A tryptophan on a helix of the target, a DUF2750 domain-containing protein from Gammaproteobacteria, lies where two loops of the starting nanobody meet. Around it, the site extends across polar helix residues, neighbouring strands and an acidic loop.

Target sequence: MLQDSATSQANYERFISRVLESGEVWGIQHEDGTWATSESNEYEDTVVYLFWSDKAYAQRQCKEEWNNSEPSKILLDSFIDNWLKGMHEDGHLVGPNWDAQLFGKEIEPIEIAEQLTNIHS

Starting nanobody: EVQLVESGGGVVQPGRSLRLSCAASGFTDGNYSDHWVRQAPGKGLEWIGNILDDGTINYNPSLKSLVTISRDDSTNTLYLQMNSLRAEDTAIYYCARNKPYGTYYDYWGKGTLVTVSS

Computed backbone of the complex, before any changes:
């Protein structure tokens, strides 16, 4: 299958576990300082913000139309307290650890925040 | 009233260094990313780099070896140190602020002109 829901779920689970371990999240920053997004496949007029658990995962996306973009690090505490909170309030979604063809799960920011804060309780 | 005010521009000889400042005032508590952006004559805007809400600094790869960004939280001042200046560094330099994940800049300074000329 070209797209596999089990693979997308595994990538999401790996995002959570590795981010908790490293304390770091990676986005892709464009030449103008803005961050990589995609249009939602599930919802009309909805923006999905893309993040990766590892620099190398983000780096392999920096090709073709994104060849001038760079992986940029976000610290986990800021990601939870400021980024996910703000994206939730703005009605955005998150695409964690999407593959090299930019396929993956679209997750609500609050669900990711719950996973990143509740795993230690 | 919120303001971003750049200073430190002027005429400078090639090969010299220059430090620009951006004073932020009137902002309430918030989590912002601060950016330096420049516009050379007849060109579009070029992002130089930023400092995120958590203090992480990112640079435009083509400029990374030439510039250093810093921020002094006690004075609410953003700095851009530029070294080994060249004629192509002549531009209006702006500071700007947005949400960390923002797709546009919410606040802009008026800009400060840097002219690199012998």
């Amino acid at each position: 299958m070209l797209q596999d829901s089990a693979t997308s779920q595994a990538n999401y689970e790996r995002f959570i576990s590795r981010v908790l371990e490293s304390g770091e999240v990676w986005g892709i920053q464009h030449e103008d300082g803005t961050w990589a997004t995609s249009e939602s496949n599930e919802y009309e007029d909805t923006v999905v913000y893309l993040f990766w658990s590892d620099k190398a995962y983000a780096q392999r996306q920096c090709k073709e139309e994104w060849n001038n973009s760079e992986p940029s690090k976000i610290l986990l505490d800021s990601f939870i307290d400021n980024w996910l909170k703000g994206m939730h309030e703005d009605g955005h979604l998150v695409g964690p650890n999407w593959d090299a063809q930019l396929f993956g799960k679209e997750i609500e920011p609050i669900e990711i925040a719950e996973q990143l804060t509740n795993i230690h309780s | 009233e919120v303001q971003l005010v750049e200073s430190g521009g002027g005429v400078v000889q090639p090969g010299r260094s220059l430090r620009l400042s951006c004073a932020a005032s009137g902002f309430t508590d918030g989590n912002y990313s601060d950016h330096w952006v420049r516009q050379a004559p007849g060109k579009g805007l070029e992002w130089i780099g930023n400092i995120l809400d958590d203090g992480t600094i990112n640079y435009n790869p083509s400029l990374k070896s030439l510039v250093t960004i810093s921020r002094d939280d006690s004075t609410n001042t953003l700095y851009l140190q530029m070294n080994s200046l060249r004629a192509e560094d002549t531009a209006i330099y702006y500071c700007a602020r947005n949400k960390p994940y923002g797709t546009y800049y919410d606040y802009w300074g008026k800009g400060t002109l840097v002219t690199v000329s012998s």

Residues are numbered sequentially along each chain, not by an antibody scheme. All structures here, and all gains, losses and ties, are computed rather than measured.

That tryptophan is W83. From the binder's CDR3, P100 and Y101 rest against it, while K99 forms a salt bridge with target D90. From CDR2, D53 hydrogen-bonds to it, and L52, D54 and N58 reach target W35, L75 and S72, respectively. Binder N31 in CDR1 meets target N82, and framework W47 lies against target Q29 and the E31 to G33 loop. Each trial is compared with the working design, the best so far, beginning with this nanobody.

## Trial 1: T28S/P100D

T28S in CDR1 and P100D in CDR3 together rank far worse. Binder T28 has no stable contact with the target, whereas P100 sets its ring against target W83 and hydrogen-bonds to W35 through its backbone. The variant cannot be placed reliably on the target. The old contacts make P100D the likelier cause, but this pair alone cannot show that.

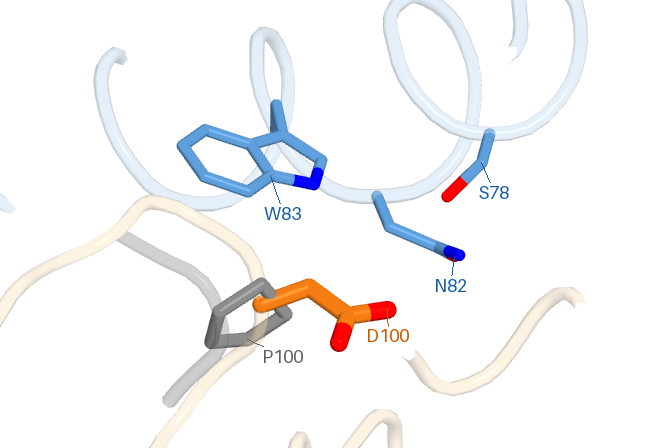
P100D beside target S78, N82 and W83, with the old side chain gray, the new one orange and target residues blue. Each close-up shows one of several predicted models, with close polar atoms joined by dashes; the text counts only contacts that most of the models share.

## Trial 2: P100D

On its own, P100D is predicted to be severely damaging. Again no dependable binding arrangement emerges, so T28S is not needed to explain the previous loss. Proline restrains the backbone and offers a nonpolar surface. Aspartate probably loosens the loop while putting a charge against target W83, where it would be poorly solvated.

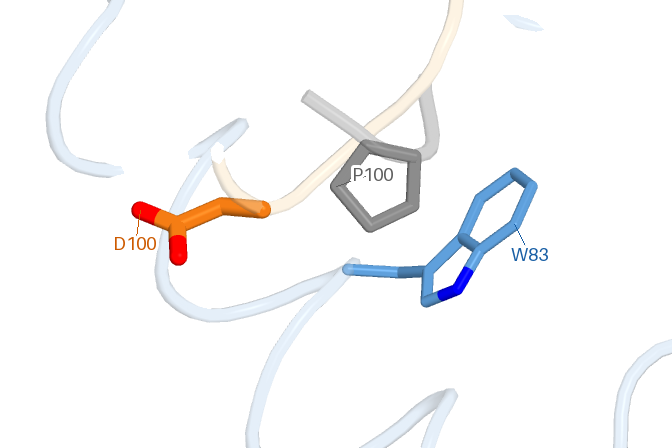
P100D near target W83, with the variant laid onto the earlier design's pose.

## Trial 3: D53S

With D53S in CDR2, predicted affinity falls steeply. The aspartate hydrogen-bonds to target S78, N82 and W83, whose side chains can all donate to a carboxylate. Serine is shorter and uncharged, and plausibly cannot span this group. The variant's position is too uncertain to assign new contacts.

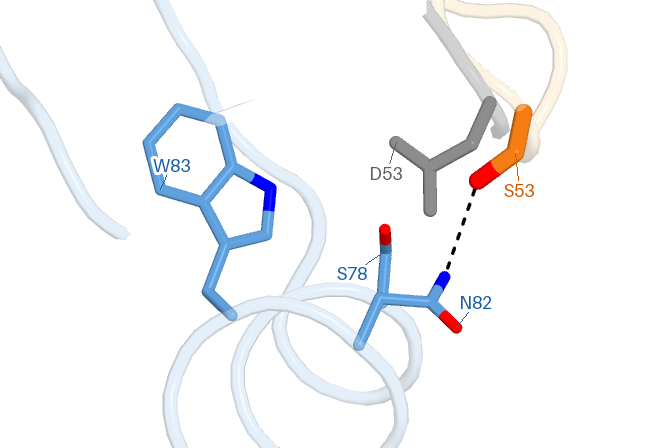
D53S with target S78, N82 and W83.

## Trial 4: N58F

The CDR2 mutation N58F is predicted to be tolerated, ranking about the same. Asparagine lies against target Q29 and hydrogen-bonds to S72. Phenylalanine gives up that bond but packs against Q29, W35 and S72.

Nearby contacts shift too: binder L52 leaves target W35, binder D54 replaces D53 as the partner of target S78, and binder N31 switches its bond to the backbone of target N82. The gains and losses appear to balance, and the working design keeps N58.

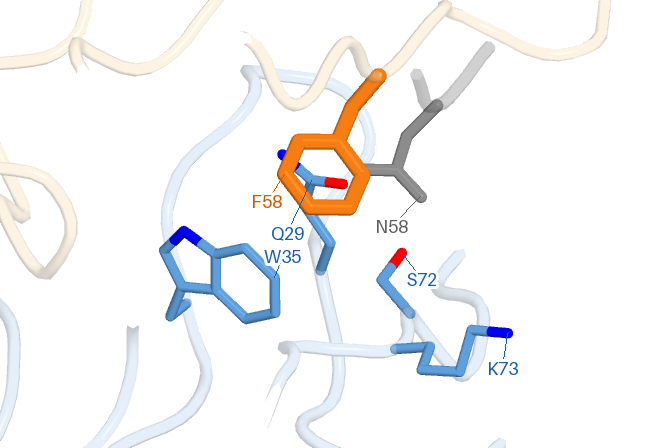
N58F among target Q29, W35, S72 and K73.

## Trial 5: T56A/Y101A

Combining T56A in CDR2 with Y101A in CDR3 ranks much lower. Binder T56 only grazes target K73 and L75. Y101, however, nestles among target Y49, W83, G86, M87 and D90, hydrogen-bonding to D90 and the G86 backbone, while its own backbone bonds to Y49. Alanine removes both ring and hydroxyl, which may be why no reliable complex is found, although T56A could contribute.

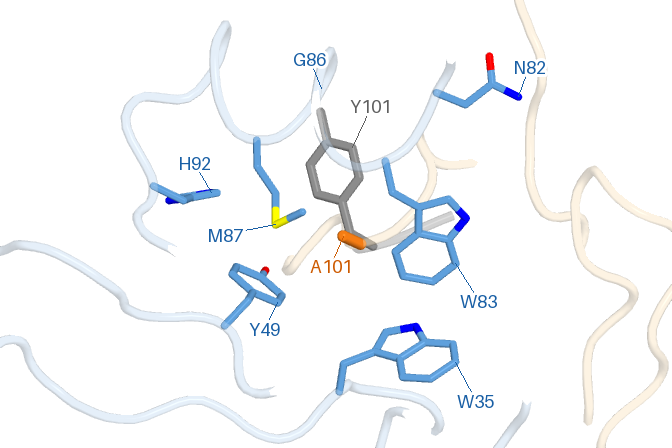
Y101A with target residues including Y49, W83, G86 and M87.

## Trial 6: N31D/D53S

Predicted affinity drops sharply for N31D/D53S, and the binder's placement becomes uncertain. Both original residues hydrogen-bond to target N82, so the mutations alter its partners in CDR1 and CDR2 at once. Since D53S alone already causes a large loss, we learn only that an aspartate at binder position 31 does not rescue it.

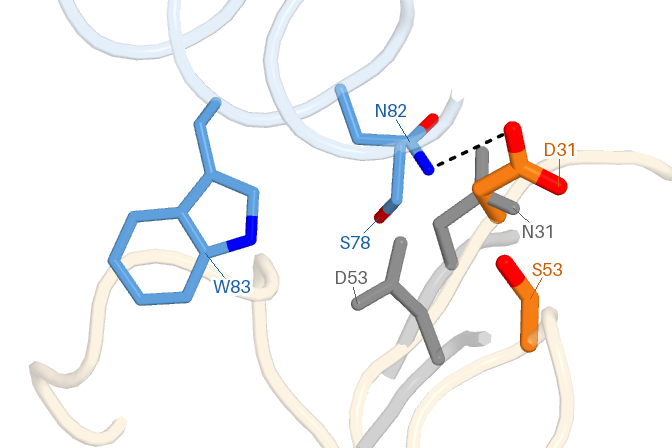
N31D/D53S beside target S78, N82 and W83.

## Trial 7: P100I/Y101E

The adjacent CDR3 mutations P100I/Y101E rank far worse. Both replace residues that lean on target W83, and no trustworthy new contacts can be read. Isoleucine stays nonpolar but lacks proline's backbone restraint, and glutamate would bring a negative charge near target D90 in place of an aromatic ring. Either change could account for the result.

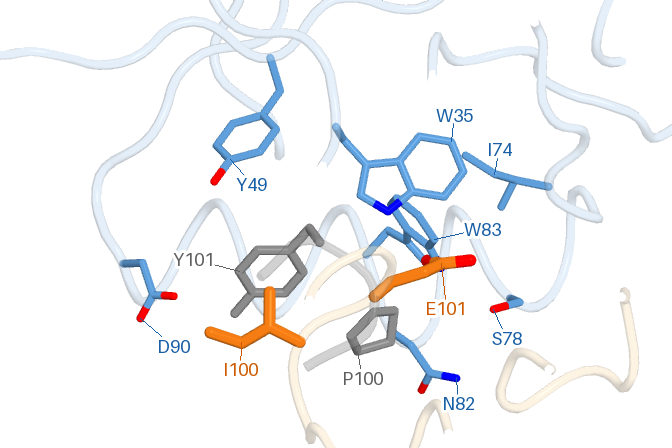
P100I/Y101E laid onto the earlier design's pose, with target residues including W35, Y49, W83 and D90.

## Trial 8: Y101K

Y101K alone is predicted to be highly damaging. Lysine could in principle pair with target D90, yet the variant finds no convincing fit. This suggests that the surface formed by target Y49, W83, G86 and M87 needs a broad ring, which a flexible, charged chain cannot replace. The starting nanobody remains the working design.

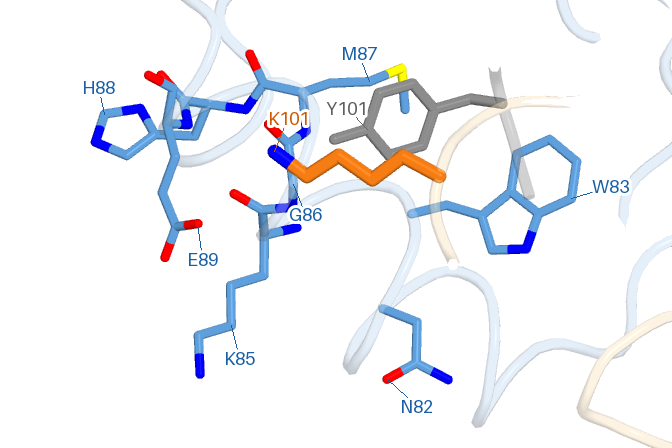
Y101K laid onto the earlier design's pose, near target N82, W83, G86 and M87.

## Trial 9: N31S/Y101W

N31S in CDR1 with Y101W in CDR3 ranks better, and both enter the working design. Serine preserves the hydrogen bond and packing with target N82. Tryptophan retains the bonds to target Y49 and D90 and the packing against Y49, W83, G86 and M87. It adds contact with N82, but loses the G86 backbone bond and the packing against D90.

A ring bearing a hydrogen-bond donor thus seems to suit this position, though the gain cannot be assigned to either mutation alone.

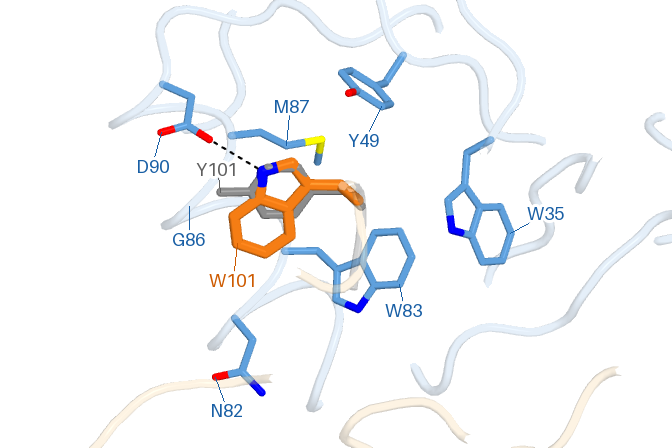
Y101W among target W35, Y49, N82, W83, G86, M87 and D90.

## Trial 10: T103V

Predicted affinity rises with T103V in CDR3, and the mutation is carried forward. Threonine and valine both only brush target T34 and Y49, so the contacts do not explain the gain. Exchanging a hydroxyl for a methyl group keeps the branched shape and might suit a partly sheltered position.

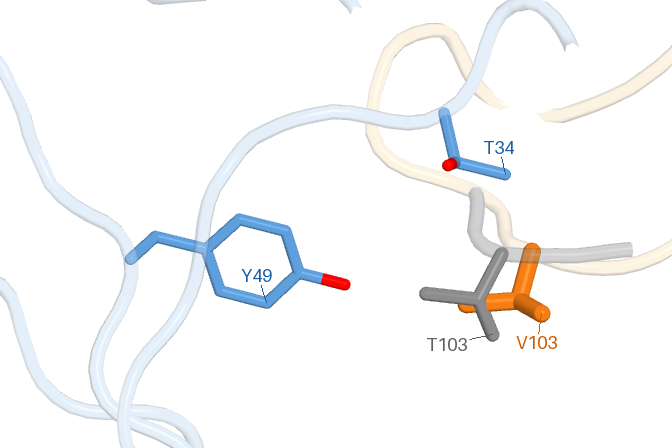
T103V next to target T34 and Y49.

## Trial 11: P100D/W101Y

P100D/W101Y ranks far below the working design, with no well-defined complex. Binder position 101 returns to the tyrosine that fitted in the starting interface, while position 100 loses the proline that contacts target W35 and W83. Given trial 2, P100D is the probable cause, and the presence of S31 and V103 does not prevent the loss.

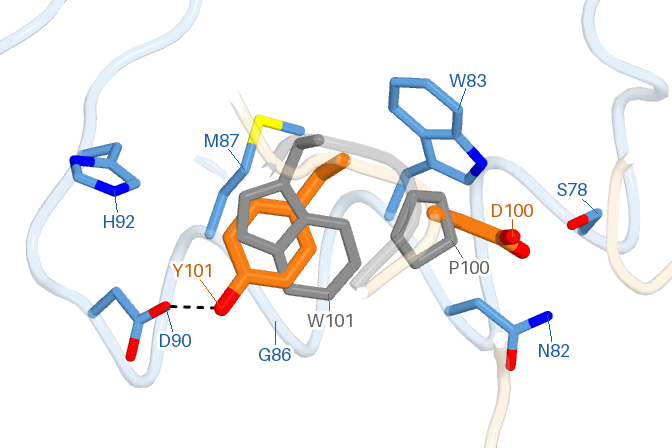
P100D/W101Y with target residues including N82, W83, M87 and D90.

## Trial 12: D53S/W101Y

Pairing D53S with W101Y is predicted to be very damaging. In the working design, D53 hydrogen-bonds to target S78 and N82, and W101 also touches N82. The variant cannot be positioned with confidence. Trial 3 points toward the missing carboxylate, but this pair does not separate it from the change of ring.

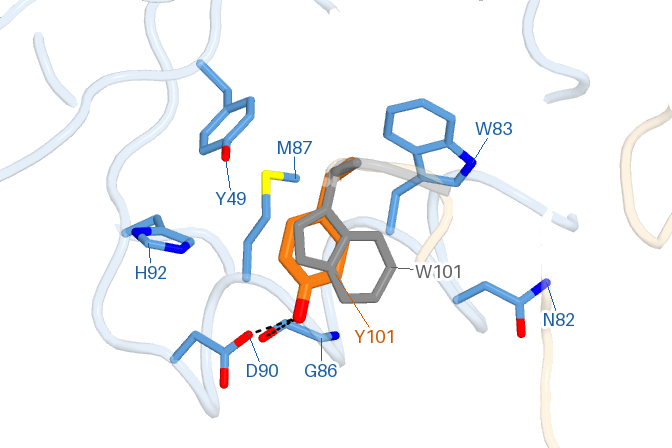
W101Y with target Y49, N82, W83, G86, M87, D90 and H92.

## Trial 13: D53S

D53S by itself ranks much worse, and its placement is again unresolved. Keeping binder W101 therefore does not compensate for removing the aspartate that bonds to target S78 and N82. A large loss from the same single mutation in two backgrounds is good reason to regard D53 as an anchor of the modelled interface.

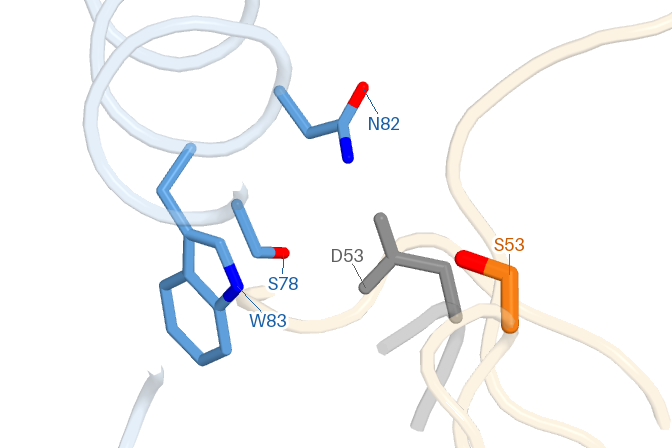
D53S alongside target S78, N82 and W83.

## Trial 14: D53S/D54V

For the CDR2 pair D53S/D54V, predicted affinity falls a long way. Before the change, binder D53 bonds to target S78 and N82, while D54 bonds to the L75 backbone and lies against L75 and S78. Afterwards the binder sits differently: S53 hydrogen-bonds to target Q29 and S72, and V54 touches E70 and S72. Without its aspartates, the loop apparently leaves the helix, and the new strand contacts do not make up for it.

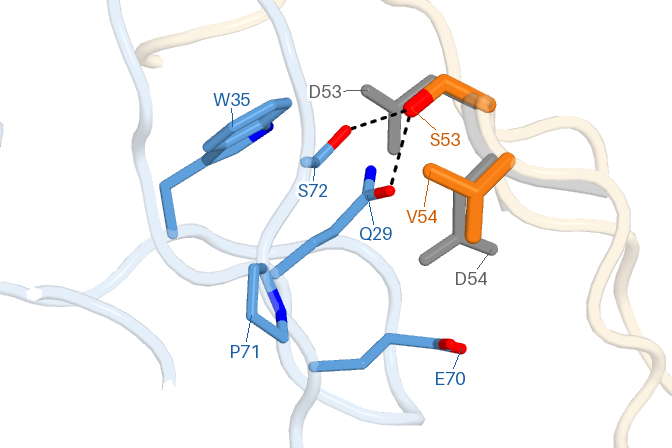
D53S/D54V near target Q29, W35, E70, P71 and S72, with the old binder laid onto the new pose.

## Trial 15: N98S/W101Y

The CDR3 combination N98S/W101Y ranks higher and becomes the working design. Neither asparagine nor serine at binder position 98 holds a lasting target contact. The restored tyrosine gives up packing with target N82, regains the G86 backbone bond and D90 packing, and also reaches H92.

Elsewhere, binder N50 gains a hydrogen bond to target Q29, and binder T56 gains one to the backbone of target K73. Binder P61 moves from target E70 to E31, and binder L52 loses contact with target W83. S98 may help indirectly by changing how CDR3 settles, but neither mutation is tested alone.

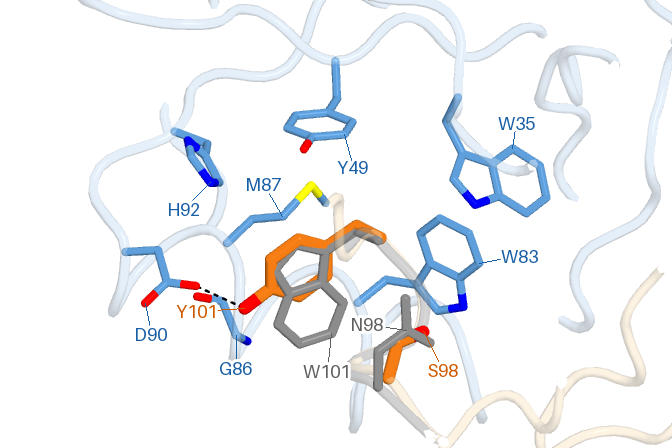
N98S/W101Y with target residues including Y49, W83, G86, D90 and H92.

## Trial 16: L52I/P100T

L52I in CDR2 with P100T in CDR3 ranks far lower and is not kept. Binder residue 52 shifts from target W35 to I74. T100 still touches target W83 but lacks the backbone bond to W35, so both positions let go of W35.

The bonds from binder N50, T56 and Y101 to target Q29, K73 and Y49, respectively, also disappear. Binder D53 gains a bond to target W83 and binder P61 touches target E70, evidently too little to compensate. Proline may be needed to align the CDR3 backbone, although L52I could share responsibility.

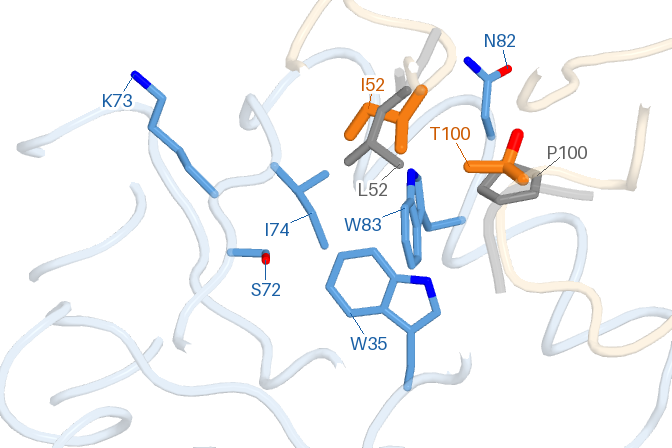
L52I/P100T among target W35, S72, K73, I74, N82 and W83.

## The resulting design

The best design overall comes from trial 15. It carries N31S/N98S/T103V, ranks far better than the start, and has a confidently predicted interface.

Final sequence: EVQLVESGGGVVQPGRSLRLSCAASGFTDGSYSDHWVRQAPGKGLEWIGNILDDGTINYNPSLKSLVTISRDDSTNTLYLQMNSLRAEDTAIYYCARSKPYGVYYDYWGKGTLVTVSS

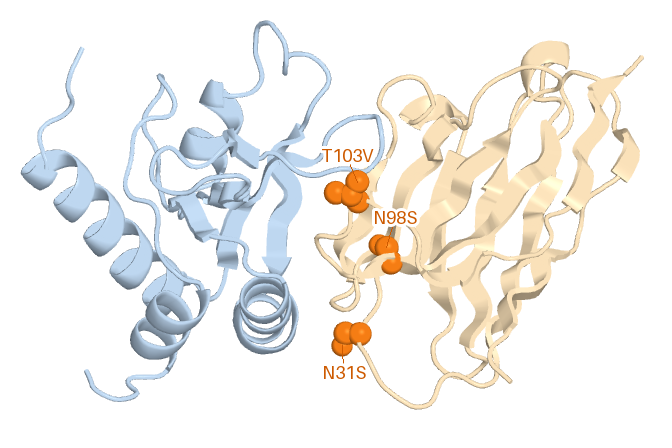
The whole final complex, with the target pale blue, the binder pale orange and the side chains of N31S/N98S/T103V as orange spheres.

The predictions favor a binder that surrounds target W83 with an aspartate at position 53 for the helix's hydrogen-bond donors, a proline at 100 to meet target W35 and W83, and an aromatic ring at 101 that can donate a bond to target D90. Tyrosine and tryptophan both fit there, with tyrosine in the best design. Binder W47, L52 and D54 add packing, while K64 and K99 form salt bridges with target E70 and D90, though none of these is tested individually.

The surrounding positions offer more freedom. Valine is favored over threonine at 103, phenylalanine is tolerated at 58, and serines at 31 and 98 each belong to an advantageous pair. The predictions argue against shortening D53 to serine, replacing P100, especially with aspartate, and exchanging the ring at 101 for a small or charged side chain.